# Tuning a minibinder against LolB

The target is the outer-membrane lipoprotein LolB from Neisseriaceae.

Target sequence: MTRLKHITAAGTALLLAACAGTGTQMAADAWREDGSVPAFEAAGRMGVKENERGSYANFDWLRTAEVQLFEVKTPLGNSLGHLCEDGSGVQAVAADGRHYRADNAAELSRQLLGYDLPIAHIDRWANGLRVAGEPYQTLPDGRLQQLGWRIQRNLGDNGQVRMLLLERAGLSLRLVFDHIGLPENPPAVCPSP

Starting binder sequence: MRRRYVIYFEAENDDGSVELYPAILEIDEDDDDELELAFFFFDDYSDEQEEALFDAIDDFLRR

Co-folded model of the target and the binder:
Amino acid sequence: MTRLKHITAAGTALLLAACAGTGTQMAADAWREDGSVPAFEAAGRMGVKENERGSYANFDWLRTAEVQLFEVKTPLGNSLGHLCEDGSGVQAVAADGRHYRADNAAELSRQLLGYDLPIAHIDRWANGLRVAGEPYQTLPDGRLQQLGWRIQRNLGDNGQVRMLLLERAGLSLRLVFDHIGLPENPPAVCPSP
Amino acid sequence: MRRRYVIYFEAENDDGSVELYPAILEIDEDDDDELELAFFFFDDYSDEQEEALFDAIDDFLRR
């Protein structure tokens, strides 16, 4: 009689321990150095916040071994511009139709946006990878500090990225992923003008 | 034409409770039906609260 009550109490404690361990393990596995960015196609919503003011837009993002294309659109679906990288370099088209080219994405970000956004590395961070060979710190809550940014990555119920947040003093970029999957019919090179 | 709206959206606090939060939407729409949207919030919002704001913006634009 008495022993059955003690067994029930022990079973309850075991269940609590299992739940706590699951949450900790997810956070501990983030920010690997080794690995390549997988091919993906994603779409969602984004905010670029400067101080207290955010700009809201939609994005389409395609990444393969050959091409990376990131398009920003108004909430009504009109293009605000796009950036594309292939074997010949990095190019962008702004909302006004002007074309920009650069040897690297960091230079292009400064030319187009007026901010030094880390667009060259965001595909790694979105996939739980840190930039190889650069100093970094993992915070107690599982966020990454690297290259002057604090990076947070939240997974959805399906284990794929749901939210990516890049922050520094006075500036943040939030991506909310509404869809992510394998690319369908990806181009082999960036679109020609 | 630039217009400003106050909207309210439901979002979860860190402790699991649900509250209404305000935001200001600033919508700038030109003659070609081009739309630019800015948002302002009154405090630092959590991840869940900012995602809820994005959902509320989409709902507002669909109304």
């Amino acid at each position: 009689m008495t022993r059955l009550k003690h067994i029930t109490a022990a079973g309850t404690a075991l269940l609590l321990a299992a739940c706590a361990g699951t949450g900790t393990q997810m956070a501990a596995d983030a920010w690997r150095e080794d690995g390549s960015v997988p091919a993906f196609e994603a779409a969602g919503r984004m905010g670029v916040k400067e101080n207290e003011r955010g700009s809201y837009a939609n994005f389409d993002w395609l990444r393969t071994a050959e091409v990376q294309l990131f398009e920003v659109k108004t909430p009504l679906g009109n293009s605000l511009g796009h950036l594309c990288e292939d074997g010949s370099g990095v190019q962008a088209v702004a909302a006004d139709g002007r074309h920009y080219r650069a040897d690297n994405a960091a230079e292009l970000s400064r030319q187009l946006l007026g901010y030094d956004l880390p667009i060259a590395h965001i595909d790694r961070w979105a996939n739980g990878l840190r930039v190889a060979g650069e100093p970094y710190q993992t915070l107690p809550d599982g966020r990454l500090q690297q290259l002057g940014w604090r990076i947070q990555r939240n997974l959805g119920d399906n284990g794929q990225v749901r939210m990516l947040l890049l922050e520094r003093a006075g500036l943040s970029l939030r991506l909310v992923f509404d869809h992510i999957g394998l690319p369908e019919n990806p181009p082999a090179v960036c679109p020609s003008p | 034409m630039r217009r400003r709206y106050v909207i309210y959206f439901e979002a979860e606090n860190d402790d699991g409770s649900v509250e209404l939060y305000p935001a200001i939407l600033e919508i700038d729409e030109d003659d070609d039906d081009e739309l630019e949207l800015a948002f302002f919030f009154f405090d630092d919002y959590s991840d869940e609260q900012e995602e809820a704001l994005f959902d509320a913006i989409d709902d507002f634009l669909r109304r």

Every structure here is computed, and every gain, loss or unchanged result is an estimate rather than a measurement.

## The helix and the third strand

Q: What do F41W/D47P/F54Y do, spread over the binder's third strand and its helix?

A: The variant is predicted to bind worse. W41 loses F41's packing against target K49. P47 still touches target M163 but gives up the aspartate's hydrogen bond to Q152 and salt bridge with R174. Y54 keeps the phenylalanine's contacts and adds a hydrogen bond to the backbone of target G47. The losses plausibly outweigh that gain, though no single mutation can be blamed.

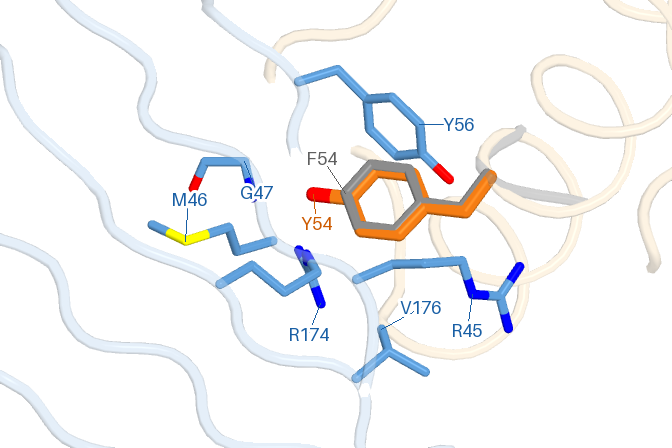
F54Y among target R45, M46, G47, Y56, R174 and V176, with the old side chain gray, the new one orange and target residues blue. The close-ups each come from a single predicted structure, whose polar contacts are dashed; the text goes by what most predictions agree on, which may be fewer bonds.

Q: Does F42S, in the loop after the third strand, matter?

A: Predicted binding is about the same. Neither the ring nor the small hydroxyl side chain makes lasting contact with LolB in this pose.

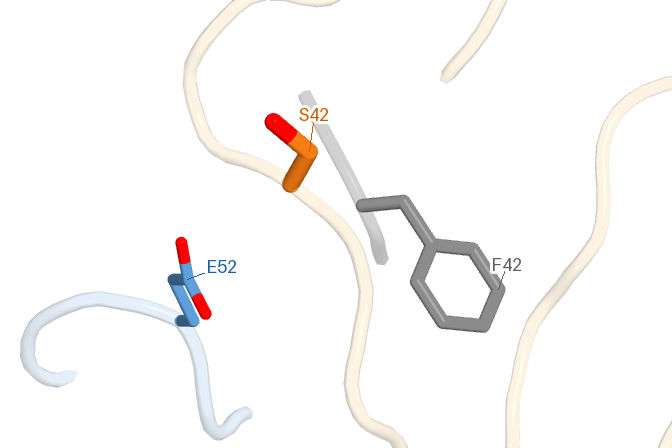
F42S near target E52.

Q: What about A38Y, a larger side chain on the third strand?

A: Little change in affinity is expected. Tyrosine keeps alanine's contact with target R53 and also reaches S55, while binder E26 loses its salt bridge to R53. This arrangement seems to have room for a ring without rewarding it.

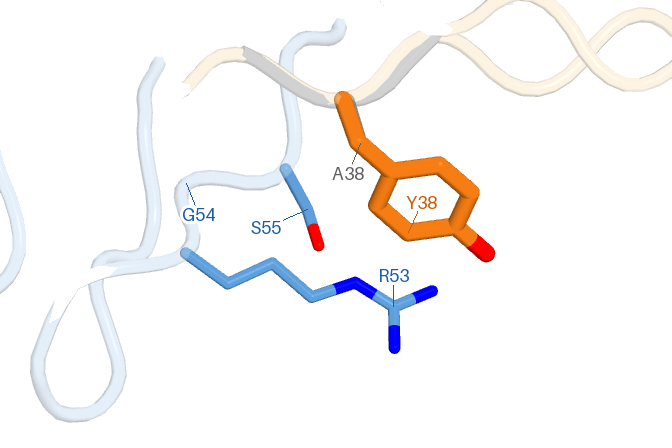
A38Y beside target R53, G54 and S55.

Q: How does the neighboring mutation L37N fare?

A: The modelled interface is about as good as before. Leucine lies against target Y56 and pairs with its backbone, whereas the polar asparagine only grazes R53 and S55. The binder shifts, and its D58 now rests against Y56, which may offset the loss.

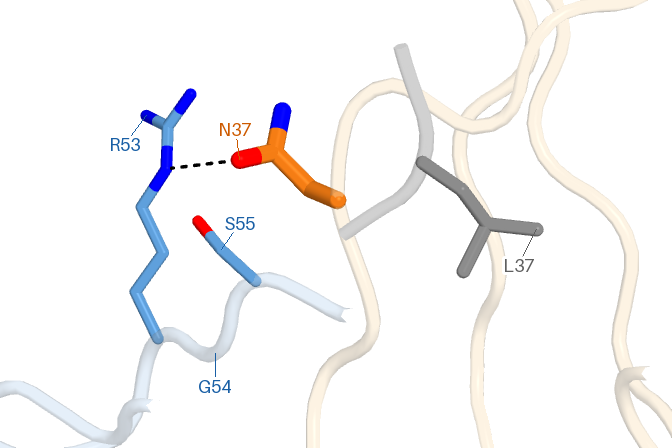
L37N near target R53, G54 and S55, with the old binder laid onto the new pose.

## The second strand, its following loop and the helix

Q: What happens with E34G/L35M/E50K, in the loop before the third strand and in the helix?

A: The modelled interface deteriorates sharply, leaving no reliable pose. In the starting design, E34 hydrogen-bonds to target N78, L35 sits against P75 and L76, and binder E50 forms salt bridges with K49 and R174. A lysine facing those positive residues could be repelled, but the loop mutations may also contribute.

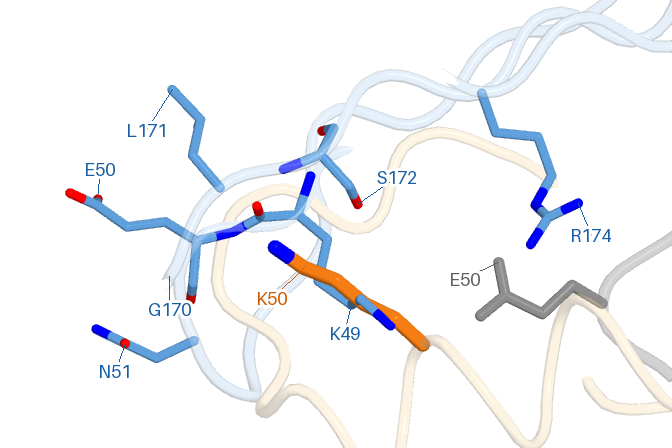
E50K laid onto the earlier pose, with target K49, E50, N51, G170, L171, S172 and R174.

Q: Does shortening a second-strand acid with E26D make a difference?

A: Expected affinity hardly moves. Aspartate loses the salt bridge to target R53, while binder D33 gains a backbone hydrogen bond with N78. The bridge appears dispensable here.

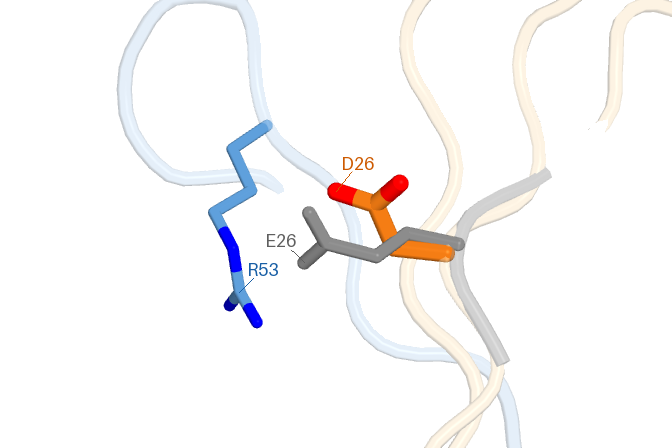
E26D near target R53.

Q: What comes of D33Y/L35F/I57W, which puts aromatic rings in the loop and helix?

A: This variant is predicted to bind far worse and cannot be placed with confidence. Originally D33 brushes target L76 and N78, L35 meets P75 and L76, and I57 leans on Y56. Bulkier side chains may not fit, though their individual effects are unknown.

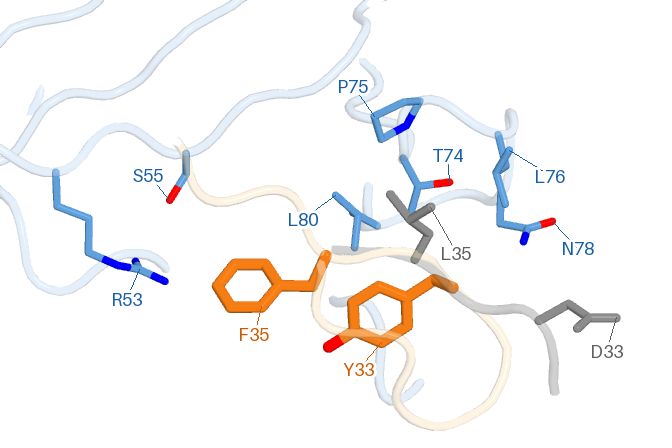
L35F and D33Y laid onto the earlier pose, with target R53, S55, T74, P75, L76, N78 and L80.

Q: And the helix mutation I57Q alone?

A: It is expected to reduce affinity greatly, with no dependable pose emerging. Isoleucine offers a branched, nonpolar surface to the ring of target Y56, and glutamine is polar and flexible. Together with the tryptophan variant, this suggests a need for a hydrophobic side chain of moderate size.

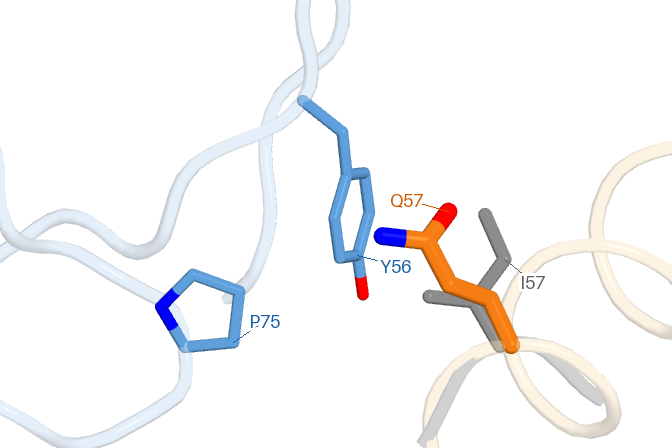
I57Q beside target Y56 and P75.

Q: What does E29T do on the second strand?

A: The modelled interface improves, and this variant replaces the starting design as the current lead. Neither residue has a steady contact with LolB. Elsewhere, binder D58 gains packing against target Y56 and binder F39 loses contact with G47. Threonine generally suits strands, but the contacts do not clearly explain the gain.

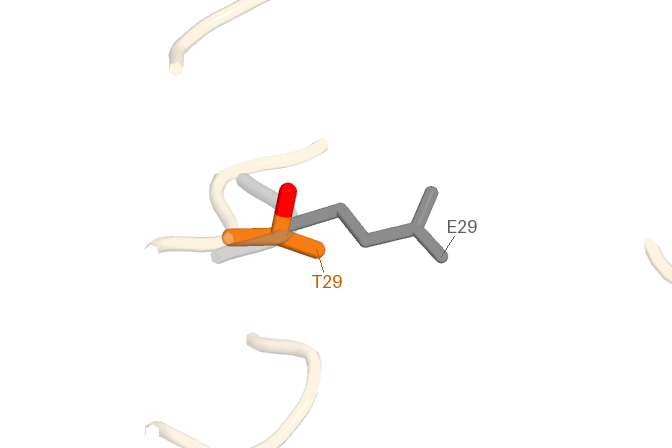
E29T, with no target residue close enough to draw.

## Along the strand pairing

Q: How does the current lead respond to E36T/L37K/F41I, all on the third strand?

A: It is predicted to bind better, so all three mutations carry forward. T36 lightly touches target T74 and L80, where glutamate had no lasting contact. K37 gives up leucine's packing and backbone pairing with target Y56, and position 41 moves from target K49 to R53.

Binder A38 now pairs with the Y56 backbone and touches P75, suggesting that the strand has slipped by one residue along LolB. That new alignment may explain the gain, but it cannot be assigned to any one mutation.

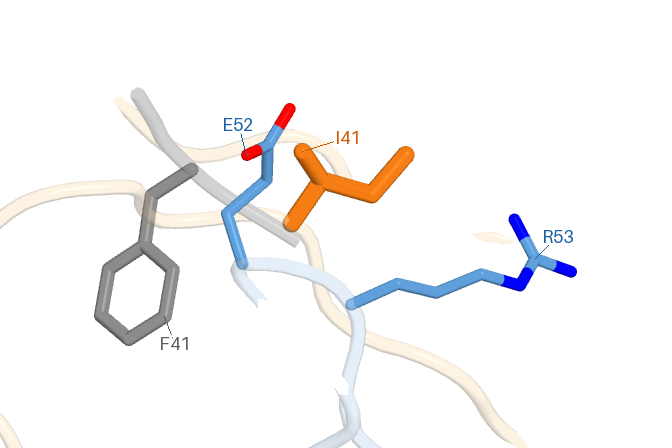
F41I near target E52 and R53, with the old binder laid onto the new pose.

Q: What does A38Y do in this background?

A: Predicted binding is far worse. Tyrosine lies against target Y56 but loses alanine's backbone pairing with it and the contact with P75. Binder L35, F40 and I41 also lose packing against T74, Y56 and R53, respectively. The ring tolerated earlier apparently no longer fits the realigned strand.

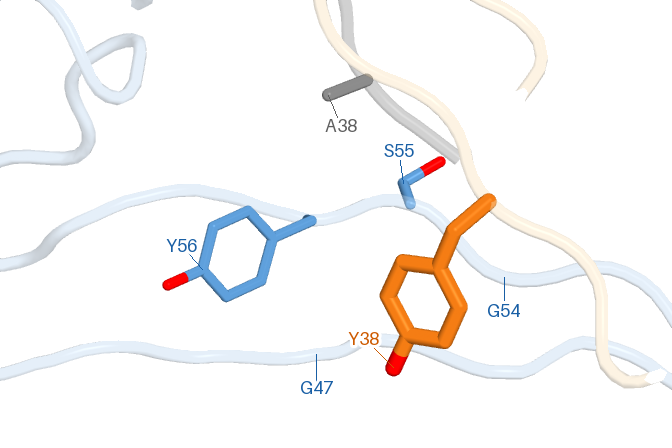
A38Y with target G47, G54, S55 and Y56, with the old binder laid onto the new pose.

## Around target K49 and Y56

Q: What follows from E50M, which removes a charge from the binder's helix?

A: The mutation is expected to reduce affinity. Methionine still rests against target R174 but cannot form glutamate's salt bridge. Binder F42 replaces Y45 in packing against target K49, and binder A38 loses P75. As with the variant containing E50K, the likely lesson is that this basic patch prefers an acid.

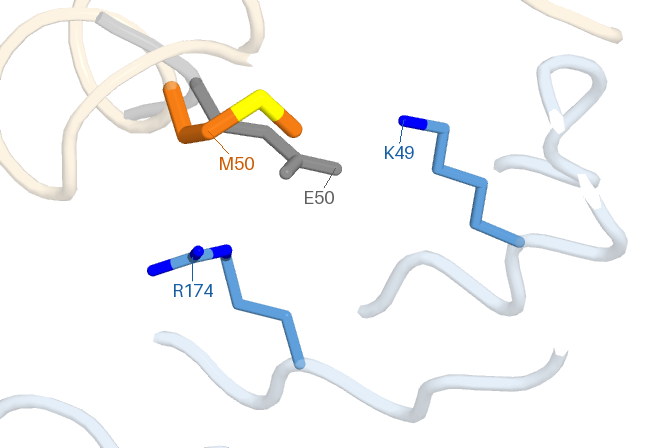
E50M beside target K49 and R174.

Q: How does the loop mutation F42S fare on the current lead?

A: It is expected to enhance affinity, and it is kept. Position 42 now hydrogen-bonds through its backbone to target K49 and pairs with the backbone of E52. Serine preserves those bonds and adds a side-chain hydrogen bond to K49. Binder D43 also gains a backbone bond with K49, while binder Y45 loses its packing there. The once neutral mutation probably helps because the loop now lies within reach of a partner.

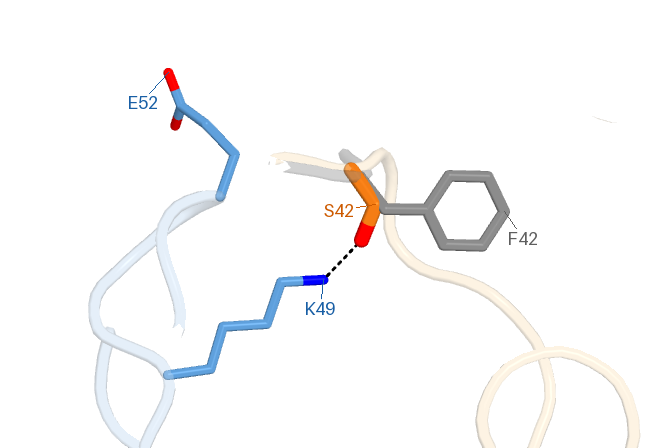
F42S beside target K49 and E52.

Q: With S42 in place, what is the effect of A38Y?

A: The modelled interface again deteriorates severely. The pose shifts, with Y38 pairing to the backbone of target G54 instead of Y56 and lying across G54, S55 and Y56. Binder L35 leaves T74 and L76 for S55 and A57. These new contacts apparently cannot replace the alignment that alanine allows.

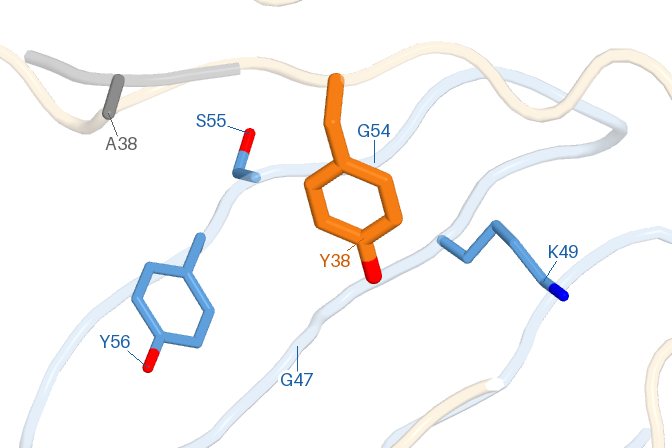
A38Y with target G47, K49, G54, S55 and Y56, with the old binder laid onto the new pose.

Q: What about F54E, in the middle of the helix?

A: The variant is predicted to bind far worse, and its placement becomes uncertain. F54 nestles among target R45, M46, Y56, R174 and V176. Despite the nearby arginines, this site seems to need a broad nonpolar surface, and burying a carboxylate there is probably costly. The current lead keeps F54.

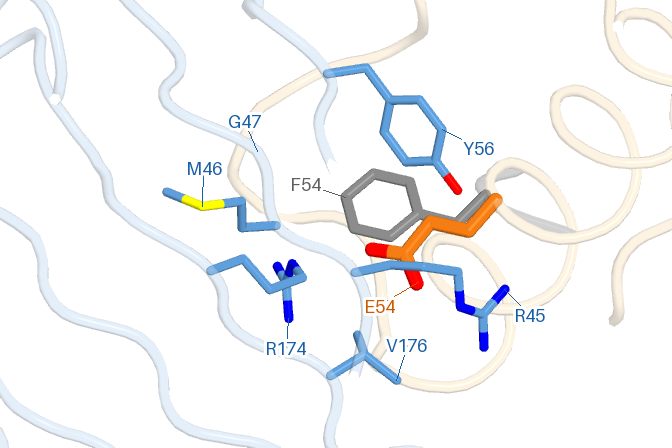
F54E laid onto the earlier pose, with target R45, M46, G47, Y56, R174 and V176.

## The whole interface

The best design carries E29T/E36T/L37K/F41I/F42S. It has a confidently modelled interface and is predicted to bind far better than the starting design.

Final binder sequence: MRRRYVIYFEAENDDGSVELYPAILEIDTDDDDELTKAFFISDDYSDEQEEALFDAIDDFLRR

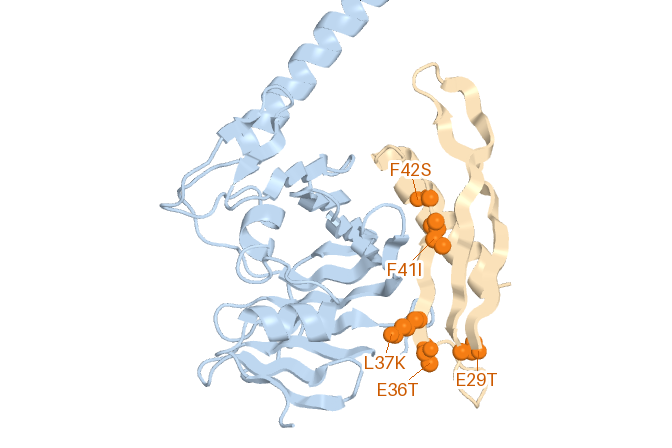
The final complex, with LolB pale blue, the binder pale orange and side chains that differ from the start as orange spheres.

The predictions favor a binder helix with an aromatic ring at 54 and a medium-sized hydrophobic residue at 57, both against target Y56. Acids surround them: binder D47 and E50 meet target R174, E51 meets R162, and D55 and D58 meet R45. Of these acids, only E50 is tested alone.

They also favor a third strand that pairs with LolB's backbone, binder A38 with Y56 and F40 with G54, flanked by L35 against T74 and L76. In that alignment, position 38 does best small, and position 42 benefits from a small polar side chain that can bond to target K49.

The models argue against a charge at 54, a polar residue at 57, loss of the acid at 50, and a bulky ring at 38 once the strand has realigned. When the strand pairing changes, mutations that looked neutral deserve another test.